# Minibinder swaps against dihydroneopterin aldolase

Target, bacterial dihydroneopterin aldolase: MDIIFLRGLQIETIIGIYAWERETRQTVILDIEMGCDIRNAGKTDSIDHALDYKAVSKHLISFVAQSEFFLVEKLAEEIASTLLNNFKVPWLRLTLNKKGAIRGASDVGIIIERGEKP

Starting minibinder, 73 residues: GKKEKLKIIALIILKNVSDQQKKVVLKIFGKALKKVEDGKIDEDKLEKIYKKVKEMPDHYDGEMIDLFLELAR

In silico complex, binder last:
């Protein structure tokens, strides 16, 4: 299985259950690994056989920035659903980091894996 | 005075939050300070939160920021 990845994608969003969180934007950081097979794109030098990771990044930036979920779990599920269903990514591993949300910790977040490795 | 209690609340909270949360606390402080200057601050709530913040252990979460936000509303 080959992997296309995006690391350190920073997005300002509304996330969390506290009243102050509903009124302010917080930075989340996404690391995304997407399963693929690059051999056809490598053989043909054709974009028709490649995942459009620029389109993925652009869509996720817009989607997450416009979202107002209470739970990081829900935000992560919606990101994963978009990749699986809209971009037809067969497998992904998503790290969603709510950087600086916990005093004393540099990072706090979740790691989810969805889909079936090709 | 009321302004001094508000400053102390803000300083204690700022010491105990992340860098990202500090911007939020400062915004709330500015709003609450204006209410003090306009004579619109809830003095009983200010005193309650002042005592609560001073008695809090080092364990702290977003509930303290929410209490501070209530002063600014």
């Amino acid at each position: 299985m080959d992997i296309i990845f995006l690391r350190g994608l920073q997005i300002e969003t509304i996330i969390g259950i506290y009243a102050w969180e509903r009124e302010t934007r917080q930075t989340v950081i996404l690391d995304i690994e997407m399963g693929c097979d690059i051999r056809n794109a490598g053989k043909t030098d054709s974009i028709d056989h490649a995942l459009d990771y620029k389109a993925v990044s652009k869509h996720l930036i817009s989607f997450v920035a416009q979202s107002e979920f209470f739970l990081v779990e829900k935000l992560a599920e919606e990101i994963a659903s978009t990749l699986l269903n809209n971009f037809k990514v067969p497998w992904l591993r998503l790290t969603l980091n709510k950087k600086g949300a916990i005093r004393g910790a540099s990072d706090v977040g979740i790691i989810i894996e969805r889909g079936e490795k090709p | 005075g009321k302004k001094e209690k508000l400053k102390i609340i803000a300083l204690i909270i700022l010491k105990n939050v992340s860098d990202q949360q500090k911007k939020v606390v400062l915004k709330i402080f500015g709003k609450a300070l204006k209410k003090v200057e306009d004579g619109k601050i809830d003095e009983d709530k200010l005193e309650k939160i002042y005592k609560k913040v001073k008695e809090m252990p080092d364990h702290y979460d977003g509930e303290m920021i929410d209490l501070f936000l209530e002063l600014a509303r």

The site spans two stretches of the target. One runs from loop residue Y18 through helical A19, W20 and E23 to T24 in a loop and Q26 on a strand. The other is the loop K99, G100, A101, I102 and R103.

All structures and effects on binding here are computed, not measured. Each mutant is built on the baseline, the best design so far, and compared with it. The first baseline is the starting design, which has no reliable placement on the target.

## Q21Y + R73L

Q21Y + R73L is a predicted loss for binding. The swaps put an aromatic ring on the binder's second helix and remove the positive side chain at its C-terminus. Neither version docks convincingly, so there are no trustworthy contacts to explain the difference. The starting design remains the baseline.

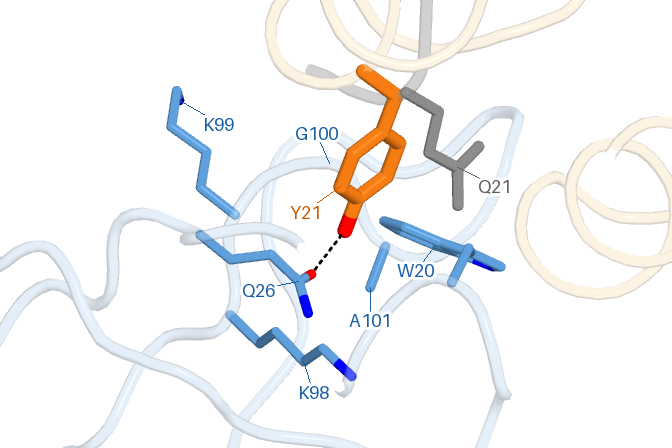
Binder swap Q21Y with target W20, Q26 and K98 to A101, showing the old side chain in gray, the new one in orange and target residues in blue. In every panel, a dashed line is a polar contact in that particular model; the text counts only contacts that most of the models share.

## Q20S + V24Y + D58Q + H59Y

The predicted call on Q20S + V24Y + D58Q + H59Y is that it reduces binding. The binder's second helix gets a shorter polar residue at 20 and a much bulkier one at 24, while a loop loses an acid and gains a tyrosine. Placement is still uncertain, so contacts cannot account for the drop. All four swaps are discarded.

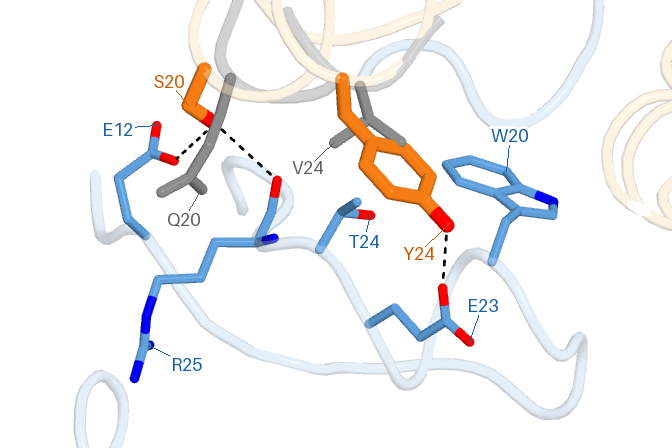
Q20S and V24Y with target W20, E23, T24 and R25, the old binder laid onto the new pose.

## V17A + Q20N + G62N + I65L

The V17A + Q20N + G62N + I65L mutant shows improved predicted binding and becomes the baseline. A defined pose appears for the first time. Binder N20 rests against target W20, Q26 and G100, hydrogen bonds to Q26 and the K99 backbone, and pairs its own backbone with that of G100. On the binder's fourth helix, N62 sits against target Y18 and W20 and hydrogen bonds to W20, while L65 also leans on that tryptophan. Binder A17, in a loop, only grazes target R103.

Short amides plausibly suit a surface that mixes exposed backbone with aromatic rings, but the gain belongs to the four swaps together.

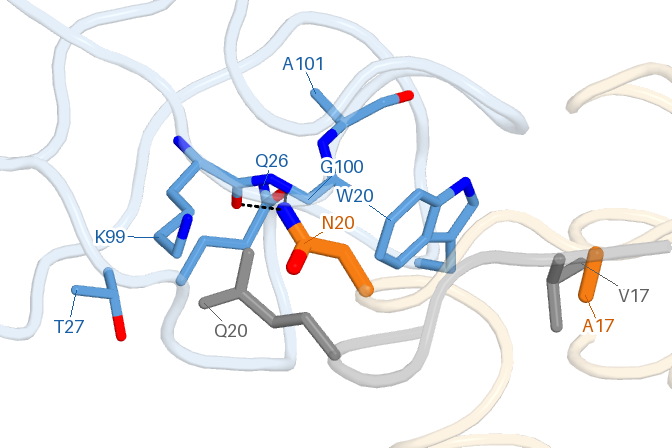
Q20N and V17A with target W20, Q26, T27 and K99 to A101.

## D19E + Q21E

Basically, D19E + Q21E pushes predicted binding sharply downward, and the baseline stands. In the binder's second helix, D19 lies against target G100 and shares a backbone hydrogen bond with it, while Q21 rests on target W20. The mutant has no dependable pose. Placing a charge against the indole ring may be costly, whereas the first swap only lengthens an existing acid, but this mutant cannot separate the two.

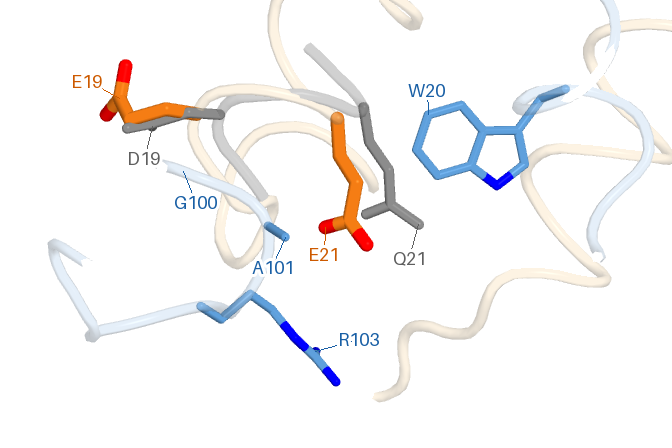
Q21E and D19E with target W20, G100, A101 and R103.

## A17I + D19G + N20V + L65A

Following A17I + D19G + N20V + L65A, the target is expected to be bound far worse than by the baseline, which is kept. The pose is no longer reliable. Valine at binder position 20 cannot make side-chain hydrogen bonds to target Q26 or K99, and alanine at 65 offers target W20 much less surface. Glycine may also loosen the start of the second helix, and isoleucine adds bulk near target R103. Any of these could contribute.

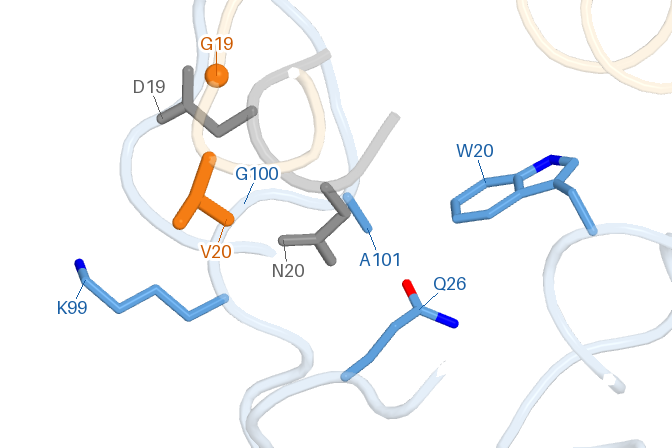
N20V and D19G with target W20, Q26 and K99 to A101, the mutant laid onto the earlier design's pose.

## K7R + N62S

Mutant K7R + N62S gives a predicted affinity loss and is set aside. Binder position 7, on the first helix, makes no lasting target contact with either residue. Binder S62 still sits against target Y18 and W20 and hydrogen bonds to W20, as N62 does. The smaller serine may fill the space less well, but the contacts do not explain the loss.

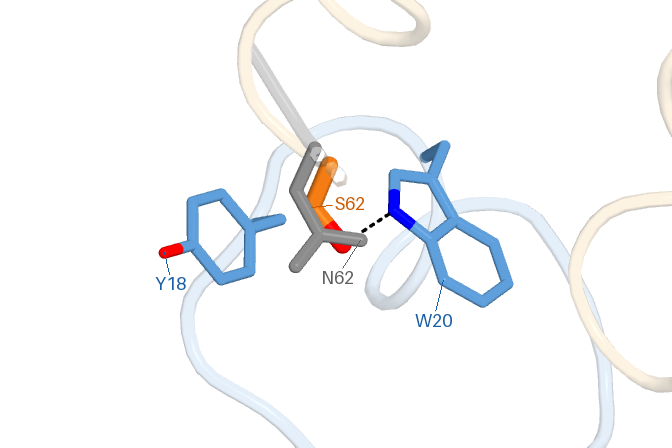
N62S with target Y18 and W20.

## D19E + Y60A

D19E + Y60A is a predicted gain for binding, and both swaps are carried forward. Binder E19 keeps the backbone hydrogen bond to target G100, though it no longer nestles against that residue. Binder loop position 60 has no persistent target contact before or after. Elsewhere, the backbone of binder N16 picks up a hydrogen bond to target R103, which may help.

Neither swap is isolated. Still, D19E is evidently tolerated here, which makes Q21E the likelier cause of the earlier large loss.

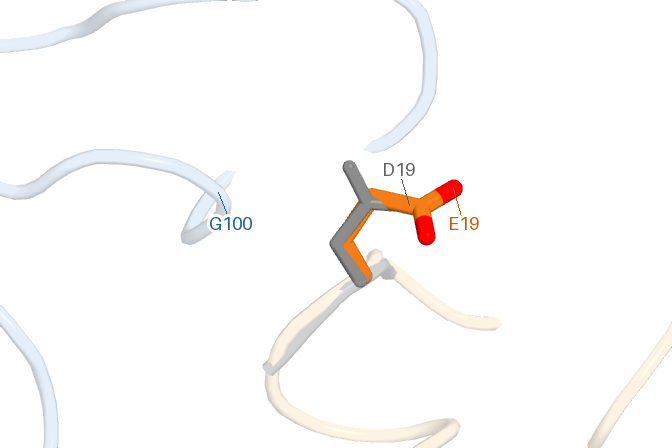
D19E with target G100.

## N20R + V24A + E63Q + L65P

For N20R + V24A + E63Q + L65P, the prediction is greatly reduced binding, so nothing is kept. All four binder positions touch the target in the baseline: N20 bridges Q26 and the K99 to G100 backbone, V24 meets T24, E63 lies on Y18, and L65 lies on W20. The mutant cannot be placed with confidence. Arginine is probably too long for the asparagine's niche, and proline is likely to distort the fourth helix, but their effects are mixed with those of the other swaps.

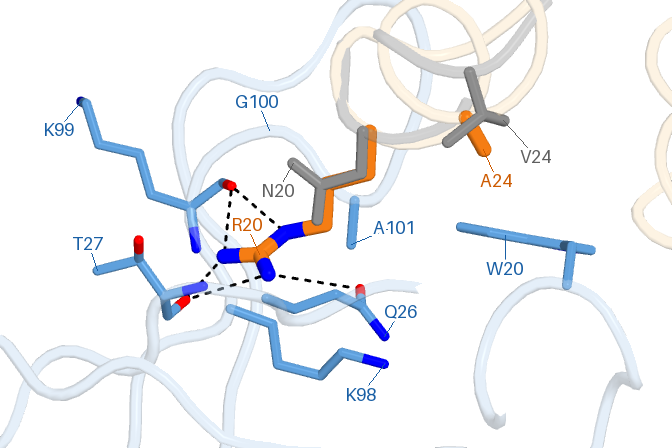
N20R and V24A with target W20, Q26, T27 and K98 to A101.

## V24G + I28L

The V24G + I28L mutant shows reduced binding in the model and is dropped. Both swaps are on the binder's second helix. V24 sits against target T24, whereas G24 only brushes T24 and W20. L28 comes just within reach of target W20, where I28 has no stable contact.

The interface also shifts. Binder K23 hydrogen bonds to target T27, and binder K27 reaches target T24 and the E23 backbone. Meanwhile binder S18 loses its packing on target A101, and binder N20 and L69 lose theirs on target W20. The new, largely polar contacts apparently do not make up for the lost packing.

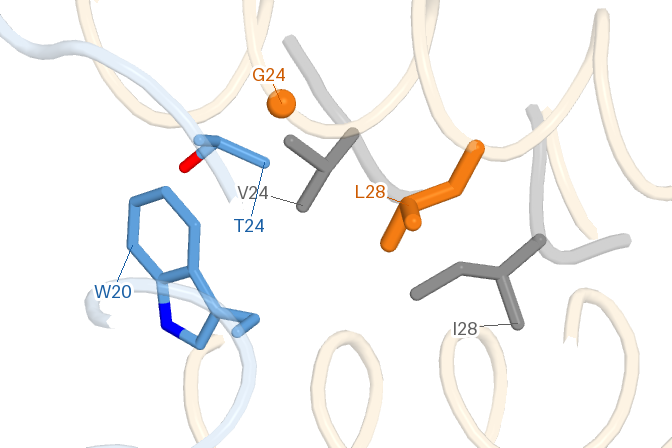
V24G and I28L with target W20 and T24.

## N20Q + N62L

N20Q + N62L sends predicted binding steeply downward, leaving the baseline as it is. The mutant has no credible pose. Glutamine extends the amide at binder position 20 by one carbon, which may spoil its fit between target Q26 and the K99 backbone. Leucine at binder 62 could still cover target Y18, but its side chain cannot hydrogen bond to W20. Two polar anchors change at once, so their shares are unknown.

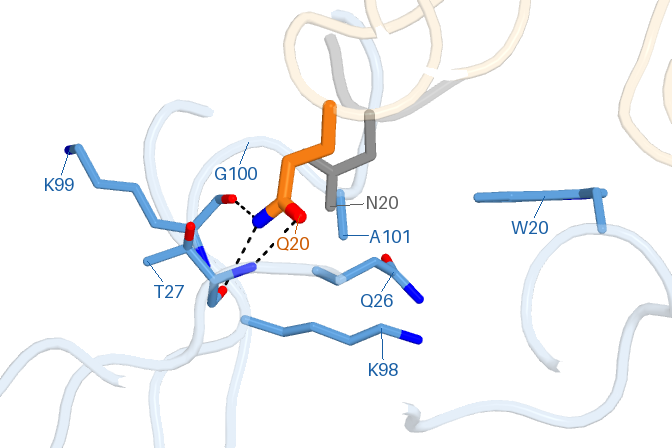
N20Q with target W20, Q26, T27 and K98 to A101.

## L65I + D66E

After L65I + D66E, predicted binding is far weaker than the baseline's, and neither swap is retained. Both look conservative, yet the pose becomes uncertain. On the binder's fourth helix, L65 lies on target W20, while D66 touches target Y18 and A19 and hydrogen bonds to the backbone of A19 and W20. An aspartate is well suited to capping exposed backbone NH groups at the start of a helix, and glutamate may overshoot them. Isoleucine's different branching could also matter.

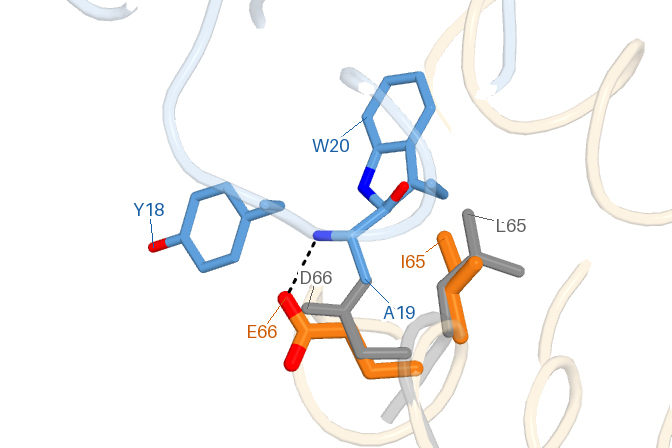
D66E and L65I with target Y18, A19 and W20.

## N16D + V24T

Mutant N16D + V24T gives a large predicted affinity loss and is discarded. In the baseline, N16 on the binder's first helix hydrogen bonds through its backbone to target R103, and binder V24 meets target T24. The mutant does not settle into a reliable pose. An acid near an arginine sounds favorable, and threonine is about the size of valine, so the old contacts offer no clear explanation.

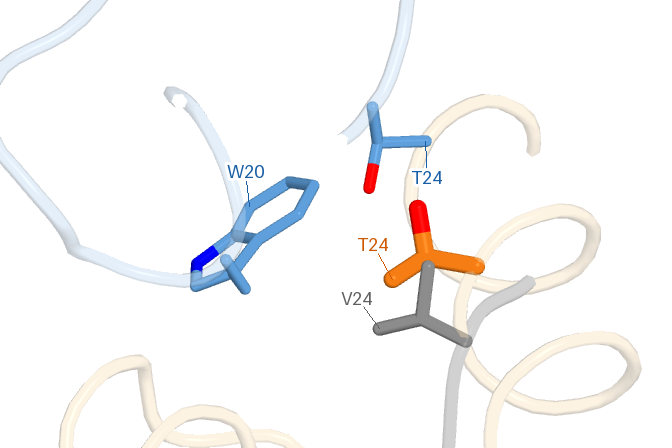
V24T with target W20 and T24.

## E19R + V24T

E19R + V24T is a loss for predicted binding, and the baseline holds. Binder R19 keeps the backbone bond to target G100 and packs there, but brings its positive charge close to target K99. Binder T24 now rests on target W20 and hydrogen bonds to target T24. The bond from binder N16 to target R103 disappears.

Charge repulsion is a plausible cause. Since V24T is compatible with a defined pose here, suspicion for the previous, larger loss shifts toward N16D.

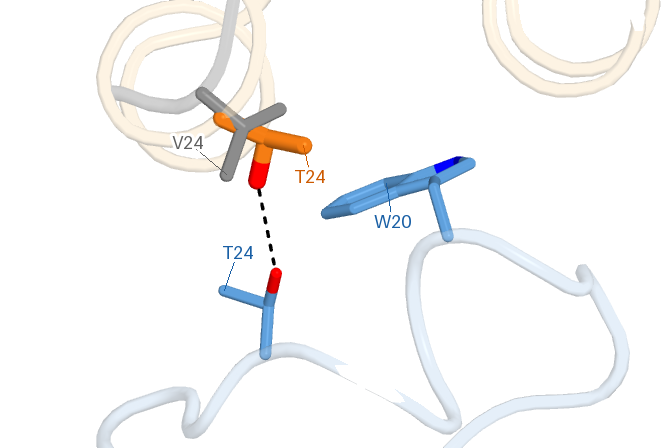
V24T with target W20 and T24.

## A17M + S18N

The predicted call on A17M + S18N is a large reduction in binding, so the pair is left behind. These binder residues lie in the loop before the second helix. A17 just touches target R103, while S18 hydrogen bonds to the backbone of target G100 and fits against A101 and I102. With both enlarged, no convincing pose remains. The two loops may approach too closely to accept the added bulk.

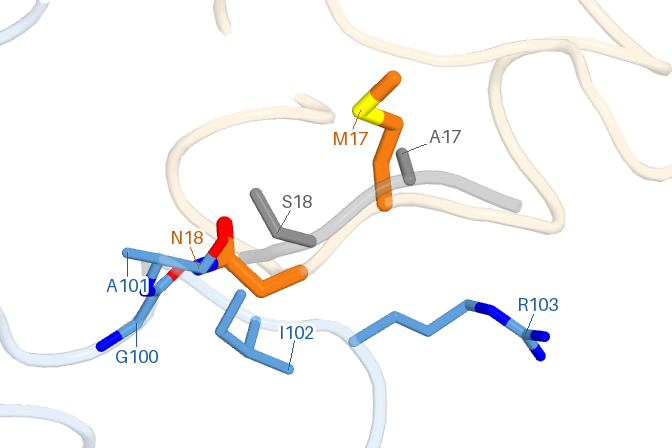
S18N and A17M with target G100 to R103, the mutant laid onto the earlier design's pose.

## N20Q + L26Y + A60Y + L65I

The N20Q + L26Y + A60Y + L65I mutant shows weaker predicted binding and is not adopted. Binder Q20 keeps only the backbone pairing with target G100, losing the asparagine's packing and its bonds to target Q26 and K99. The binder N16 bond to target R103 also goes. The tyrosines at binder 26, on the second helix, and 60, in a loop, make no sustained target contact, just like the residues they replace.

Binder I65 still lies on target W20. That points toward position 20 as a cause here, and toward D66E in the earlier L65I + D66E mutant.

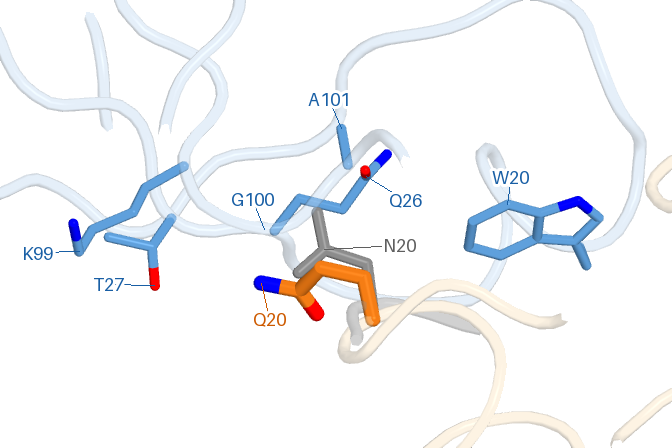
N20Q with target W20, Q26, T27 and K99 to A101.

## K15A + H59D

K15A + H59D pushes predicted binding upward and becomes the baseline. Binder position 15, on the first helix, only skims target R103 as either lysine or alanine. Binder loop position 59 has no regular target contact in either form. Removing a positive charge near R103 might help, as might making the binder more negative overall, but the contacts themselves do not explain the gain.

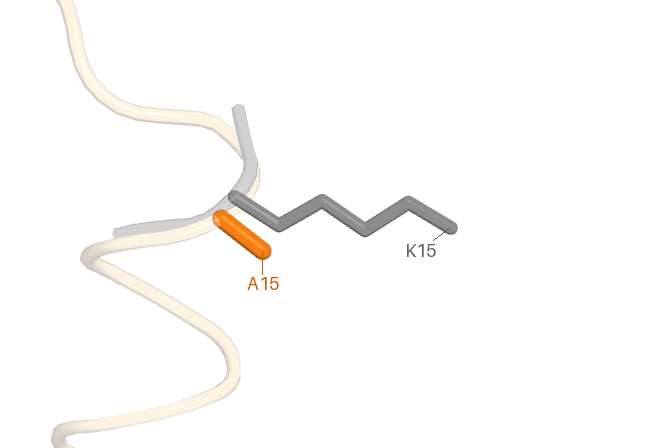
K15A, with no target residue close enough to be drawn.

## N62F + L69I

Following N62F + L69I, the target is predicted to be bound much less well than by the baseline, which stays. On the binder's fourth helix, N62 touches target Y18 and hydrogen bonds to W20, while L69 fits against target A19, W20 and E23. The mutant lacks a trustworthy pose. Phenylalanine adds bulk and, like leucine earlier, has no polar group for that bond. Isoleucine may also fit the surface at 69 less well.

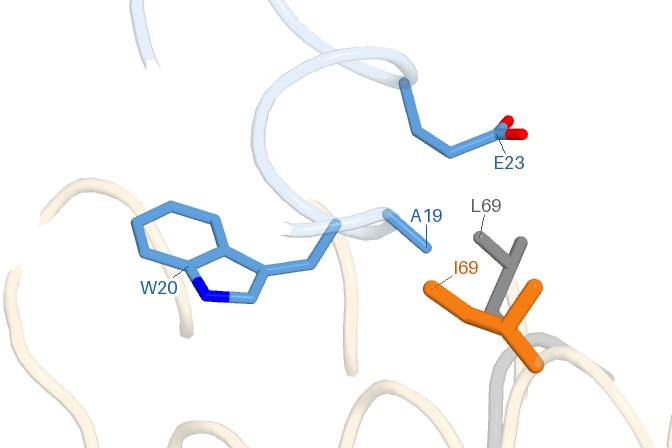
L69I with target A19, W20 and E23.

## N20Q + N62D

Mutant N20Q + N62D gives a large drop in predicted affinity and is not carried forward. A pose survives. Binder Q20 packs against target Q26, G100 and A101 and hydrogen bonds to the backbone of T27, K99 and G100, but lacks the asparagine's bond to Q26. Binder D62 keeps the contacts with target Y18 and W20, yet places a negative charge near target E21. Repulsion and the altered fit at 20 could both contribute, and preserving a hydrogen bond at 62 is evidently not enough.

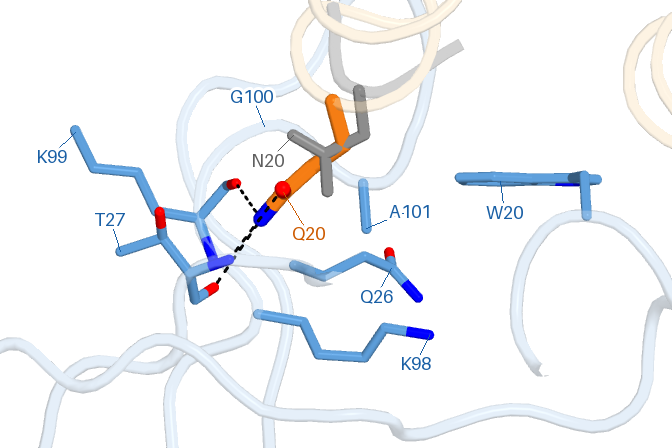
N20Q with target W20, Q26, T27 and K98 to A101.

## The resulting design

The best design overall is the K15A + H59D baseline: GKKEKLKIIALIILANASENQKKVVLKIFGKALKKVEDGKIDEDKLEKIYKKVKEMPDDADNEMLDLFLELAR

Relative to the start, it carries K15A + V17A + D19E + Q20N + H59D + Y60A + G62N + I65L. Its predicted binding is far better, and its interface is modelled with confidence.

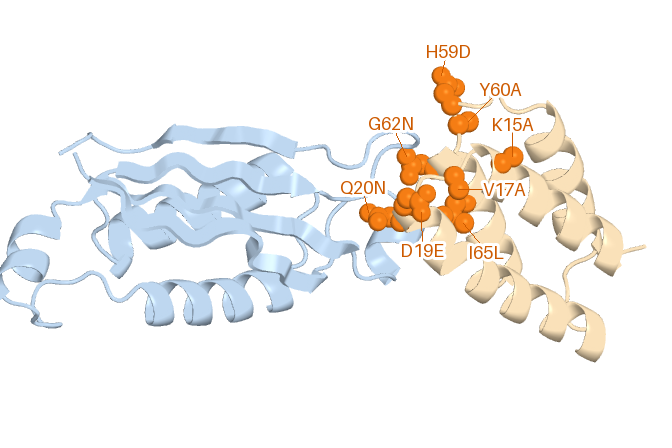
The whole final complex, with the target in pale blue, the binder in pale orange and side chains that differ from the start as orange spheres.

## What this target wants

The predictions favor a binder that surrounds target W20 and hydrogen bonds to exposed backbone. Binder Q21, V24, L65 and L69 pack on the tryptophan, suggesting uncharged side chains of moderate size, mostly aliphatic. On the fourth helix, a small neutral amide at 62 bonds to target W20, and a short acid at 66 meets the backbone of target A19 and W20. Binder R73 adds a salt bridge to target E23.

Along the target's K99 to R103 loop, the favored binder residues are mostly compact. N16 bonds to target R103, A17 keeps the loop small, S18 bonds to the G100 backbone, and E19 pairs with it through its own backbone. Asparagine at binder 20 links that loop to target Q26, and every mutant replacing it is predicted to bind worse.

The predictions argue against a positive charge at binder 19 near target K99, an acid at 62 near target E21, and probably acids at 16 and 21. They also disfavor extra bulk at 17 and 18, longer side chains at 20 and 66, hydrophobic ones at 62, and stripping the packing at 24 or 65. Every swap is tested alongside others, so these preferences are inferences from combinations.